# Side-chain swaps in a minibinder against a Jannaschia protein

Target: MSDDGLGQAPGRVDLMPHDPRWARAFETETRRLAKVMPPEAWLHHIGSASVPDLAAKPILDLALVARPEHHAALSVGLERSGYAARGERSGLLFIKTRNGRRTHNLHVYSPDAPELGEQIAFRDRLRADRTLRDAYAALKTDLARRVPRGDYAEAKGPIIRAALGR

Starting binder: SNSELDNKIFSEDELIEIADEAFSLLRSGDFDGLAELIKKYGKNRAAAIMIYAGIHGISPKEVLKYI

Here is the predicted structure of the unmutated complex.
Amino acid sequence: MSDDGLGQAPGRVDLMPHDPRWARAFETETRRLAKVMPPEAWLHHIGSASVPDLAAKPILDLALVARPEHHAALSVGLERSGYAARGERSGLLFIKTRNGRRTHNLHVYSPDAPELGEQIAFRDRLRADRTLRDAYAALKTDLARRVPRGDYAEAKGPIIRAALGR
Amino acid sequence: SNSELDNKIFSEDELIEIADEAFSLLRSGDFDGLAELIKKYGKNRAAAIMIYAGIHGISPKEVLKYI
């Protein structure tokens, strides 16, 4: 079994150096999901793990863009592909775990969601702009270090919930 | 100096303004401005949390409930 370098233990926030296996893991997951993709849907690799030279949690964030009329059938297909639904007020989130560790977050968006376009633009700028990338990395690293390790997950729980749209 | 901002205790209104600035800079694609905002405030714990919230579109008022 190849090791894709993914897997976040529950209740931990471990920022890892960028791992080039993450981009390959995205390509692999895209191929696995091909049979559940509705017409005119597509995937983006998003989040910090999609940015070379940026430390990130070892979790793959995918944005699946699909028209809303396909979302119910997509949810069934995702569950058959090893994803578990997490309820959200403003969107659809699916997670995949392996050996009790979170490996994938899959976010379903409609094509016109403005939040998707903003996240893609930020990702693209982080990929191209070392000054912004380094500033953002320092921000994340300082956040992770300012809370006692045992309290980090509890103190950051409200922020983590809010960051995930919950 | 920067060390004064690093340890400053911001009011809730000031923290909301920082989050709103981060959101506005991101939304408008002013990434040079965003980098400067992070450099200015990013070593202050509360401000860094608010910048992060703004970047990710998280309600500043919701985040304040947990700080």
């Amino acid at each position: 079994m190849s090791d894709d370098g993914l897997g976040q233990a529950p209740g931990r926030v471990d920022l890892m150096p960028h791992d080039p296996r993450w981009a390959r893991a995205f390509e692999t997951e895209t191929r696995r999901l091909a049979k559940v993709m509705p017409p005119e849907a597509w995937l983006h690799h998003i989040g910090s793990a999609s940015v070379p030279d940026l430390a990130a949690k070892p979790i793959l964030d995918l944005a699946l863009v699909a028209r809303p009329e396909h979302h119910a059938a997509l949810s069934v297909g995702l569950e058959r592909s090893g994803y578990a639904a997490r309820g959200e007020r403003s969107g659809l989130l699916f997670i995949k775990t392996r050996n009790g560790r979170r490996t994938h977050n899959l976010h379903v968006y409609s094509p016109d969601a403005p939040e998707l376009g903003e996240q893609i633009a930020f990702r693209d700028r982080l990929r191209a702009d070392r000054t912004l990338r380094d500033a953002y990395a320092a921000l994340k690293t300082d956040l992770a270090r300012r809370v006692p390790r045992g309290d980090y997950a509890e103190a950051k729980g409200p922020i983590i919930r809010a960051a995930l749209g919950r | 100096s920067n060390s004064e901002l690093d340890n400053k205790i911001f009011s809730e209104d000031e923290l909301i303004e920082i989050a709103d600035e981060a959101f506005s800079l991101l939304r408008s694609g002013d990434f040079d401005g965003l980098a400067e905002l992070i450099k200015k405030y990013g070593k202050n714990r509360a401000a860094a949390i608010m910048i992060y919230a703004g970047i990710h579109g998280i309600s500043p008022k919701e985040v304040l409930k947990y700080i």

The target was a dephospho-CoA kinase/protein folding accessory domain-containing protein from Jannaschia, possibly just one domain of it. The binder was a helical miniprotein of 67 residues.

The starting site was mostly helical. Binder helices 2, 3 and 4 lay along a largely nonpolar stretch of the target that included F122, L132, Y136, L139 and L143. At its edge, the binder's R27 and D32 formed salt bridges with the target's E118 and R125, respectively.

All structures and effects on binding were computed, and none was measured. Each variant was made from the running best and compared with it.

## 1. F31->I

Computed binding went down with F31->I. In binder helix 3, F31 had rested against the target's A121, F122, R125 and L132. Isoleucine held on to A121 and R125 but lost F122 and L132, and the pose shifted, with the binder's L34 moving from target L132 to F122. A compact, branched side chain probably could not cover this patch as a broad ring did. The starting design remained the running best.

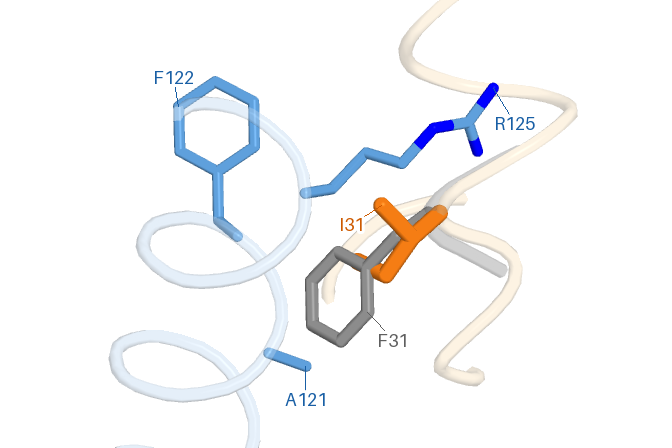
F31->I near target A121, F122 and R125, with the old binder laid onto the new pose (old side chain gray, new one orange, target residues blue). These views use one predicted model apiece and draw its polar contacts as dashes; a bond that most other predictions lack is treated as absent in the text.

## 2. I55->Q

I55->Q made a much poorer predicted binder. I55, in helix 4, had packed against the target's aromatic F122 and Y136, and with glutamine there the complex could not be modelled with confidence. An amide needs hydrogen-bond partners when it leaves water, so it was plausibly a poor substitute for hydrocarbon against these rings.

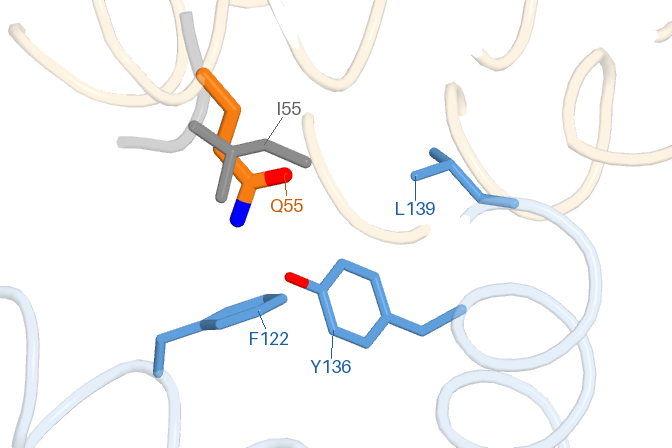
I55->Q with target F122, Y136 and L139.

## 3. I58->L

Computed binding held level after I58->L. This binder loop residue had no consistent partner on the target. Leucine reached the target's A162, while the binder's Y52 picked up target A163 and L164, including a hydrogen bond to the L164 backbone. The added contacts brought no predicted benefit, and the swap was not kept.

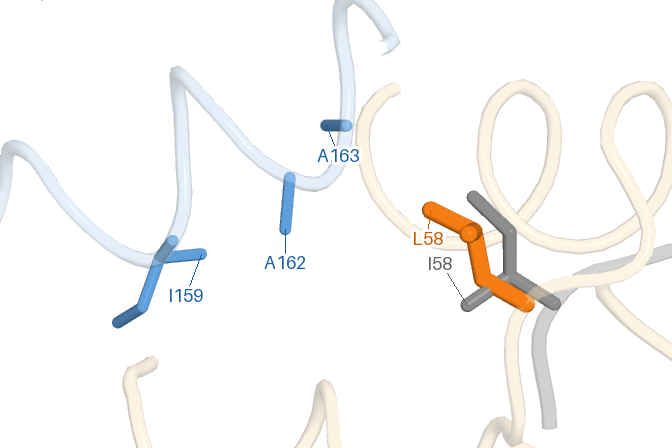
I58->L beside target I159, A162 and A163.

## 4. I38->S

With I38->S, computed binding fell sharply. I38 had extended from binder helix 3 onto the target's A135 and L139, and the serine variant had no reliable placement. Serine is small, polar and less favorable in a helix, so it likely left this nonpolar patch uncovered and may also have loosened the binder's fold.

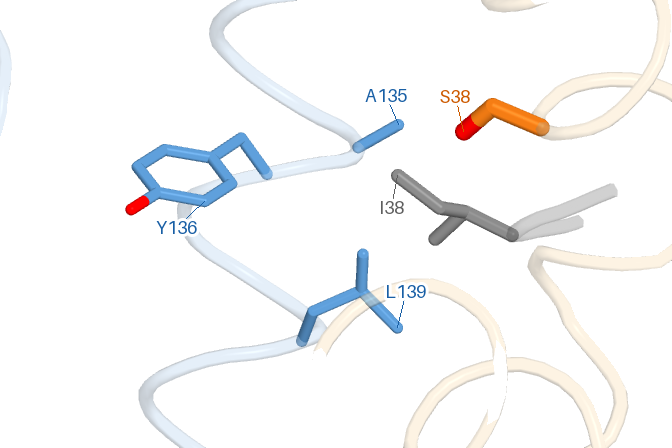
I38->S with target A135, Y136 and L139.

## 5. F31->M/L34->I

The pair F31->M/L34->I was a poorer predicted binder. Both helix 3 residues had touched the target's L132, with F31 also covering target A121, F122 and R125. No trustworthy pose emerged. Both replacements were hydrophobic, which suggested that shape mattered here too, although the two effects could not be separated.

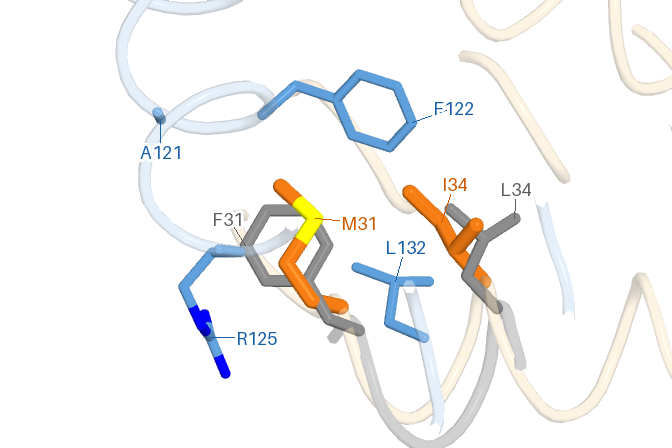
F31->M/L34->I near target A121, F122, R125 and L132.

## 6. Y66->F

Y66->F left computed binding about where it was. In helix 5, tyrosine had only grazed the target's R161. Without the hydroxyl, the ring settled against target I159, and the binder's Y52 again gained target A163 and L164. The hydroxyl appeared dispensable, but removing it offered no advantage, so Y66 stayed.

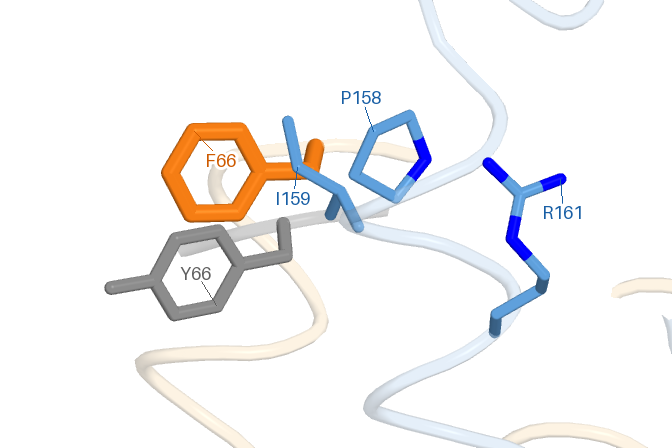
Y66->F beside target P158, I159 and R161.

## 7. H56->N

H56->N was neither a better nor a poorer predicted binder. The helix 4 histidine had hydrogen-bonded to the target's Y136. Asparagine lost that bond and instead lay against target R166, with a hydrogen bond involving the backbone. One polar contact may have compensated for the other. The swap was set aside.

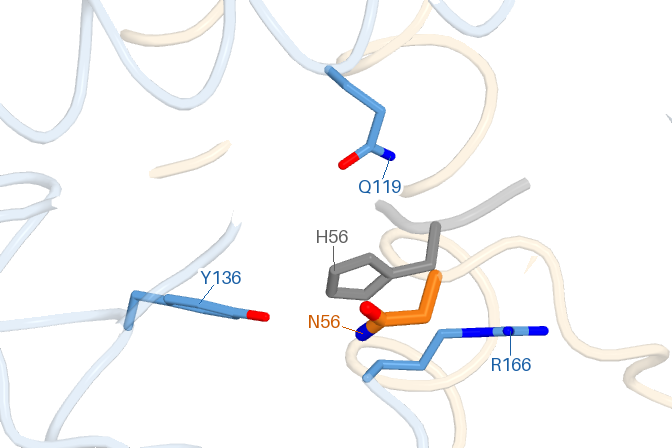
H56->N with target Q119, Y136 and R166.

## 8. K43->L

Computed binding dropped steeply with K43->L. K43 sat in the loop between binder helices 3 and 4 without any lasting target contact, yet the leucine variant could not be placed confidently. The contacts did not explain this. Replacing a charged residue with a greasy one may have disturbed the turn between the helices.

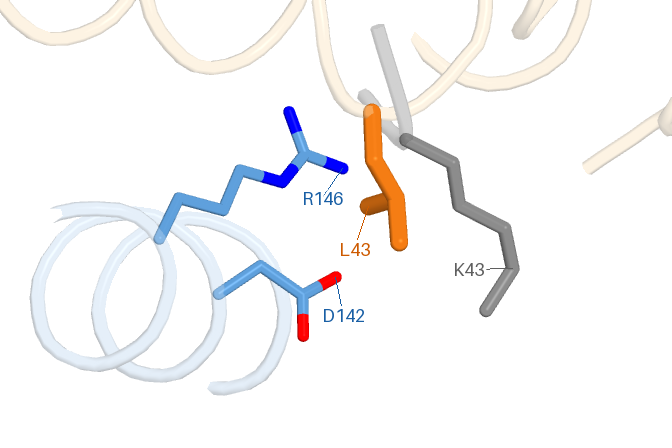
K43->L near target D142 and R146, with the variant laid onto the earlier design's pose.

## 9. Y52->F/Y66->F

Together, Y52->F/Y66->F made little difference to computed binding. In helix 4, Y52 had leaned on the target's L143, whereas F52 also reached target Y136, L139, K140, A163 and L164. The binder's F66 traded a glancing contact with target R161 for K156 and I159. The nonpolar surface accommodated both rings without their hydroxyls, but wider contact did not yield a predicted gain. Neither swap was kept.

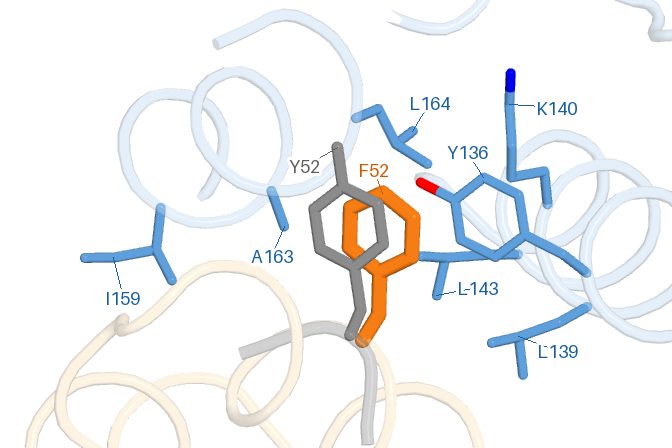
Y52->F among target Y136, L139, K140, L143, A163 and L164.

## 10. I49->S/I55->A

I49->S/I55->A gave a far poorer predicted binder. Both residues were in helix 4, where I49 had only brushed the target's L143 and I55 had packed on target F122 and Y136. The modelled placement became unreliable. Losing nonpolar bulk at binder position 55 would fit the result of variant 2, but serine at 49 could have contributed as well.

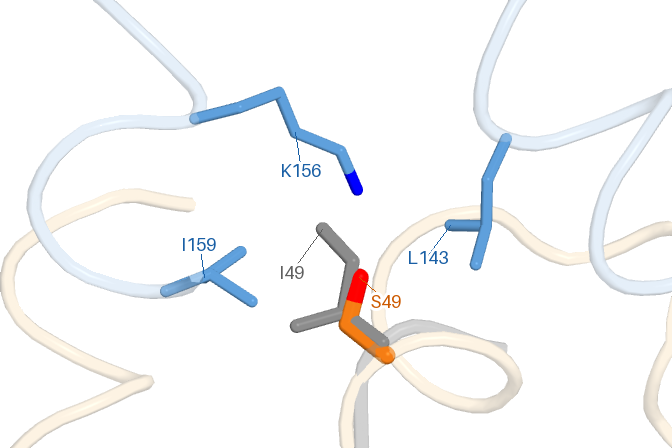
I49->S near target L143, K156 and I159, with the variant laid onto the earlier design's pose.

## 11. Y52->V

Computed binding was essentially unchanged by Y52->V. Valine kept the tyrosine's contact with the target's L143 and added L139. The pose shifted, bringing the binder's Y66 onto target I159 and taking the binder's L34 off target L132. In this background, a small hydrophobic side chain apparently served as well as a ring. The starting design was still the running best.

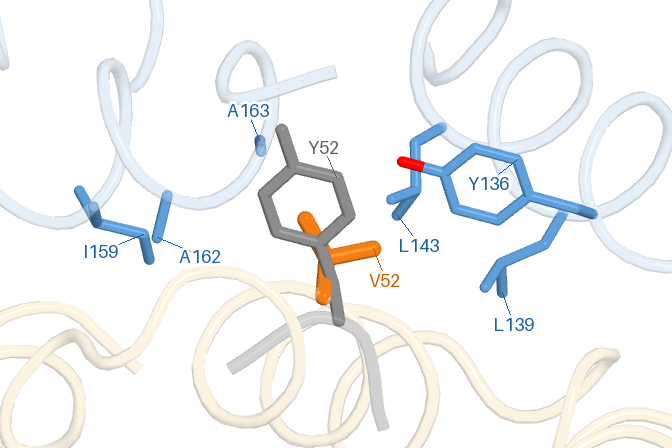
Y52->V with nearby target residues, including Y136, L139 and L143.

## 12. F23->K

F23->K sent computed binding up by a large margin. Neither phenylalanine nor lysine at this helix 2 position held a steady contact with the target. Elsewhere, the binder's Y52 gained target A163 and the binder's Y66 gained target I159, but similar contacts had appeared in variants with no benefit, so they were a weak explanation. Lysine may have suited an exposed position better, or been attracted from a distance by the target's acidic E118. This variant became the running best.

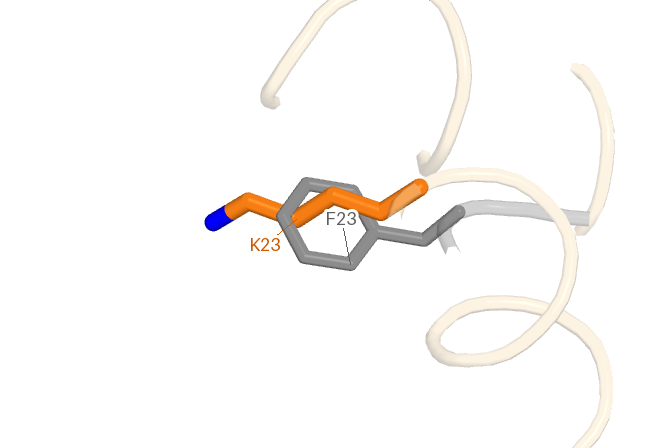
F23->K, with no target residue close enough to be drawn.

## 13. F31->Q/L34->I

On the K23 background, F31->Q/L34->I lowered computed binding greatly. The swaps removed the ring that had covered the target's A121, F122, R125 and L132 and reshaped its helix 3 neighbor on L132. No dependable pose remained. A polar amide probably suited this patch poorly, though L34->I was never tried alone and its share was unknown.

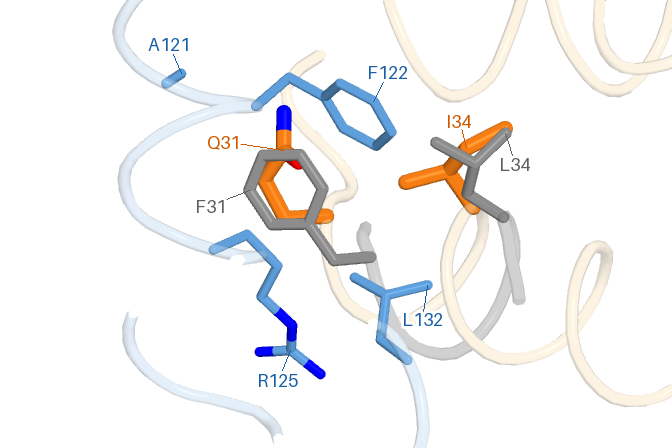
F31->Q/L34->I near target A121, F122, R125 and L132.

## 14. I49->V

The I49->V variant was about as good a predicted binder as the running best. I49 now rested on the target's A163, and the shorter valine gave that up for a marginal contact with target L143. The binder's K43 also gained a backbone hydrogen bond with target R146. Position 49 tolerated a slightly smaller nonpolar residue, but the swap was not carried forward.

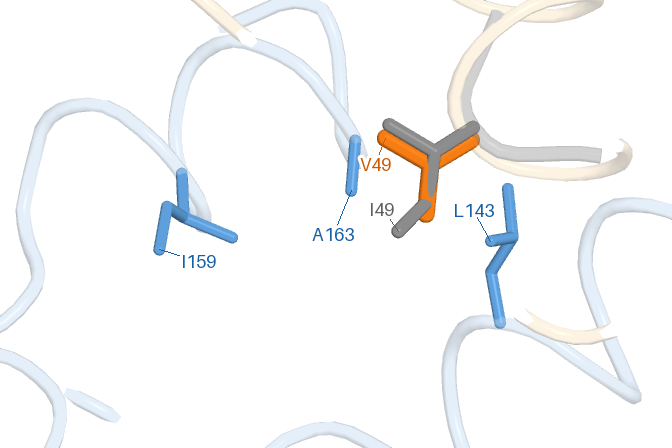
I49->V with target L143, I159 and A163.

## 15. G42->I

Computed binding went up with G42->I. At the end of binder helix 3, glycine had scarcely reached the target's L139 and D142. Isoleucine packed against both and against target A138, probably filling vacant space and extending the nonpolar strip that held the binder's I38.

The pose also shifted. Binder E12, Y52 and I67 gained target I159, K140 and L143, respectively, while binder Y52 left target A163 and binder Y66 left target I159. The new running best carried K23 and I42.

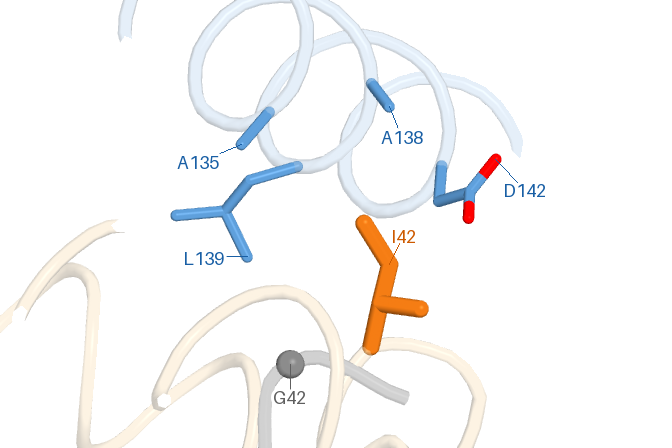
G42->I with target A135, A138, L139 and D142.

## 16. K65->F

K65->F produced a poorer predicted binder. The helix 5 lysine had made only a faint contact with the target's K57, and phenylalanine found no stable partner. As the pose shifted, binder E12, I42 and A48 lost target I159, D142 and L143, respectively, while binder Y66 regained target I159. In this arrangement the ring seemed to offer nothing to offset the lost packing, and K65 was retained.

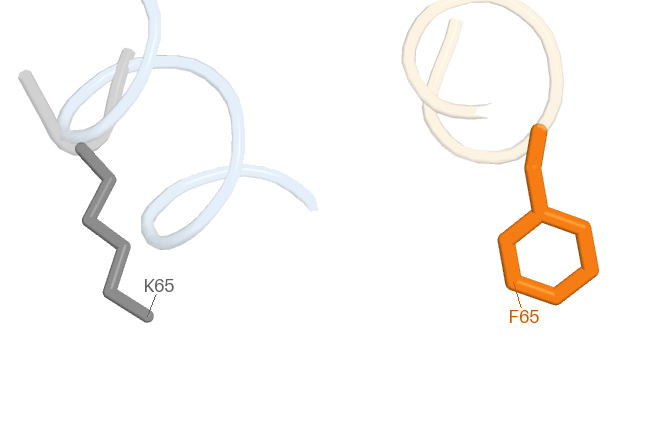
K65->F with the old binder laid onto the new pose and no target residue close enough to be drawn.

## 17. I67->L

I67->L had no clear effect on computed binding. The binder's terminal isoleucine had packed on the target's K140 and L143 and made a backbone hydrogen bond with target K57. Leucine kept L143 and exchanged the others for target V13 and A144. Either hydrophobic shape appeared acceptable, and the running best stood.

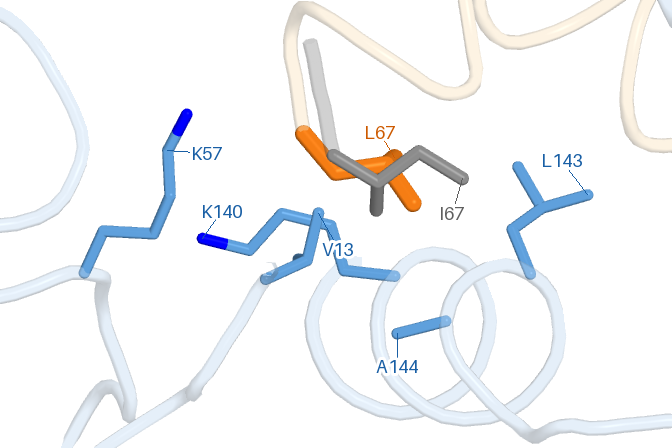
I67->L among target V13, K57, K140, L143 and A144.

## 18. Y52->F/K65->F

The combination Y52->F/K65->F was a better predicted binder. F52 kept the tyrosine's contacts with the target's Y136, L139, K140 and L143. F65 went well beyond the lysine's faint touch on target K57, packing against target R86, L93 and R102 and making backbone hydrogen bonds with K57 and R102. Leucine and the flat ends of arginines can make good partners for an aromatic ring.

The binder's E62 also formed a salt bridge with target R86, and binder L26 and H56 gained target E118 and F122, respectively. Binder E12 lost target I159. Since K65->F alone had lowered computed binding on the same background, removing the hydroxyl at 52 may have allowed helix 5 to seat differently. Both swaps were kept as a pair.

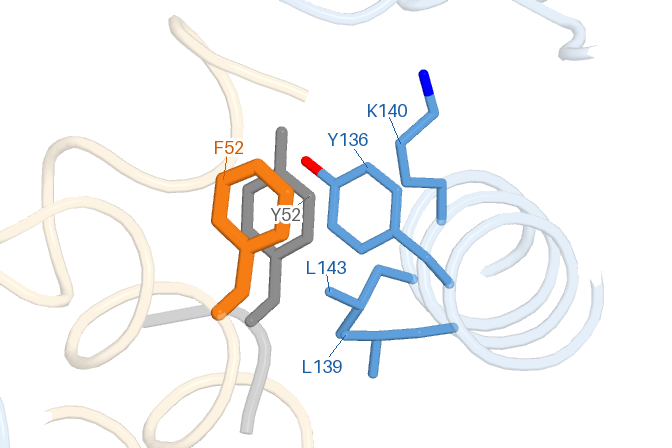
Y52->F with target Y136, L139, K140 and L143.

## The resulting design and the target's preferences

Variant 18 was the overall best, carrying F23->K/G42->I/Y52->F/K65->F. It was a far better predicted binder than the starting design, and its interface was modelled with confidence.

Final binder: SNSELDNKIFSEDELIEIADEAKSLLRSGDFDGLAELIKKYIKNRAAAIMIFAGIHGISPKEVLFYI

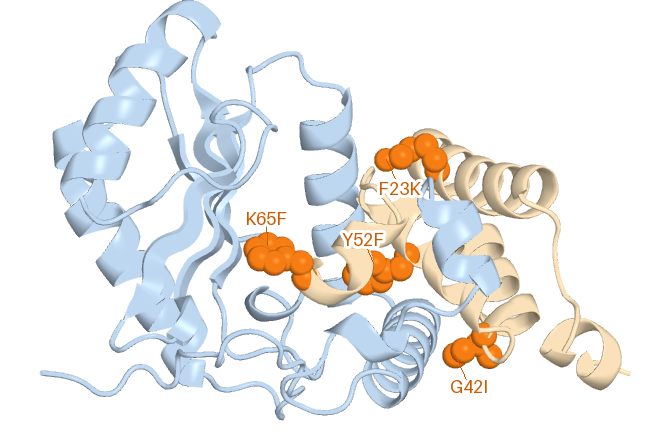
The whole final complex, with the target pale blue, the binder pale orange and the side chains that differ from the start as orange spheres.

The predictions favored a continuous nonpolar face on binder helices 3 and 4. That meant a broad aromatic ring at 31 over the target's A121, F122, R125 and L132, and bulky aliphatic side chains at 38 and 42 around target L139. Isoleucine at 55 suited target F122 and Y136. Binder position 52 accepted several hydrophobic shapes near target L143, but phenylalanine at 65 was favored only alongside F52, when it reached target R86, L93 and R102.

At the rim, the predictions preferred lysine to phenylalanine at binder position 23. In the final model, K23 joined the binder's R27 in pairing with target E118, although that bridge was absent when the swap first helped. Conservative swaps at binder positions 49, 56, 58, 66 and 67 changed little, even when they added contacts.

The predictions argued against replacing the binder's F31, putting small or polar residues at 38 or 55, placing leucine at loop position 43, and introducing F65 without F52.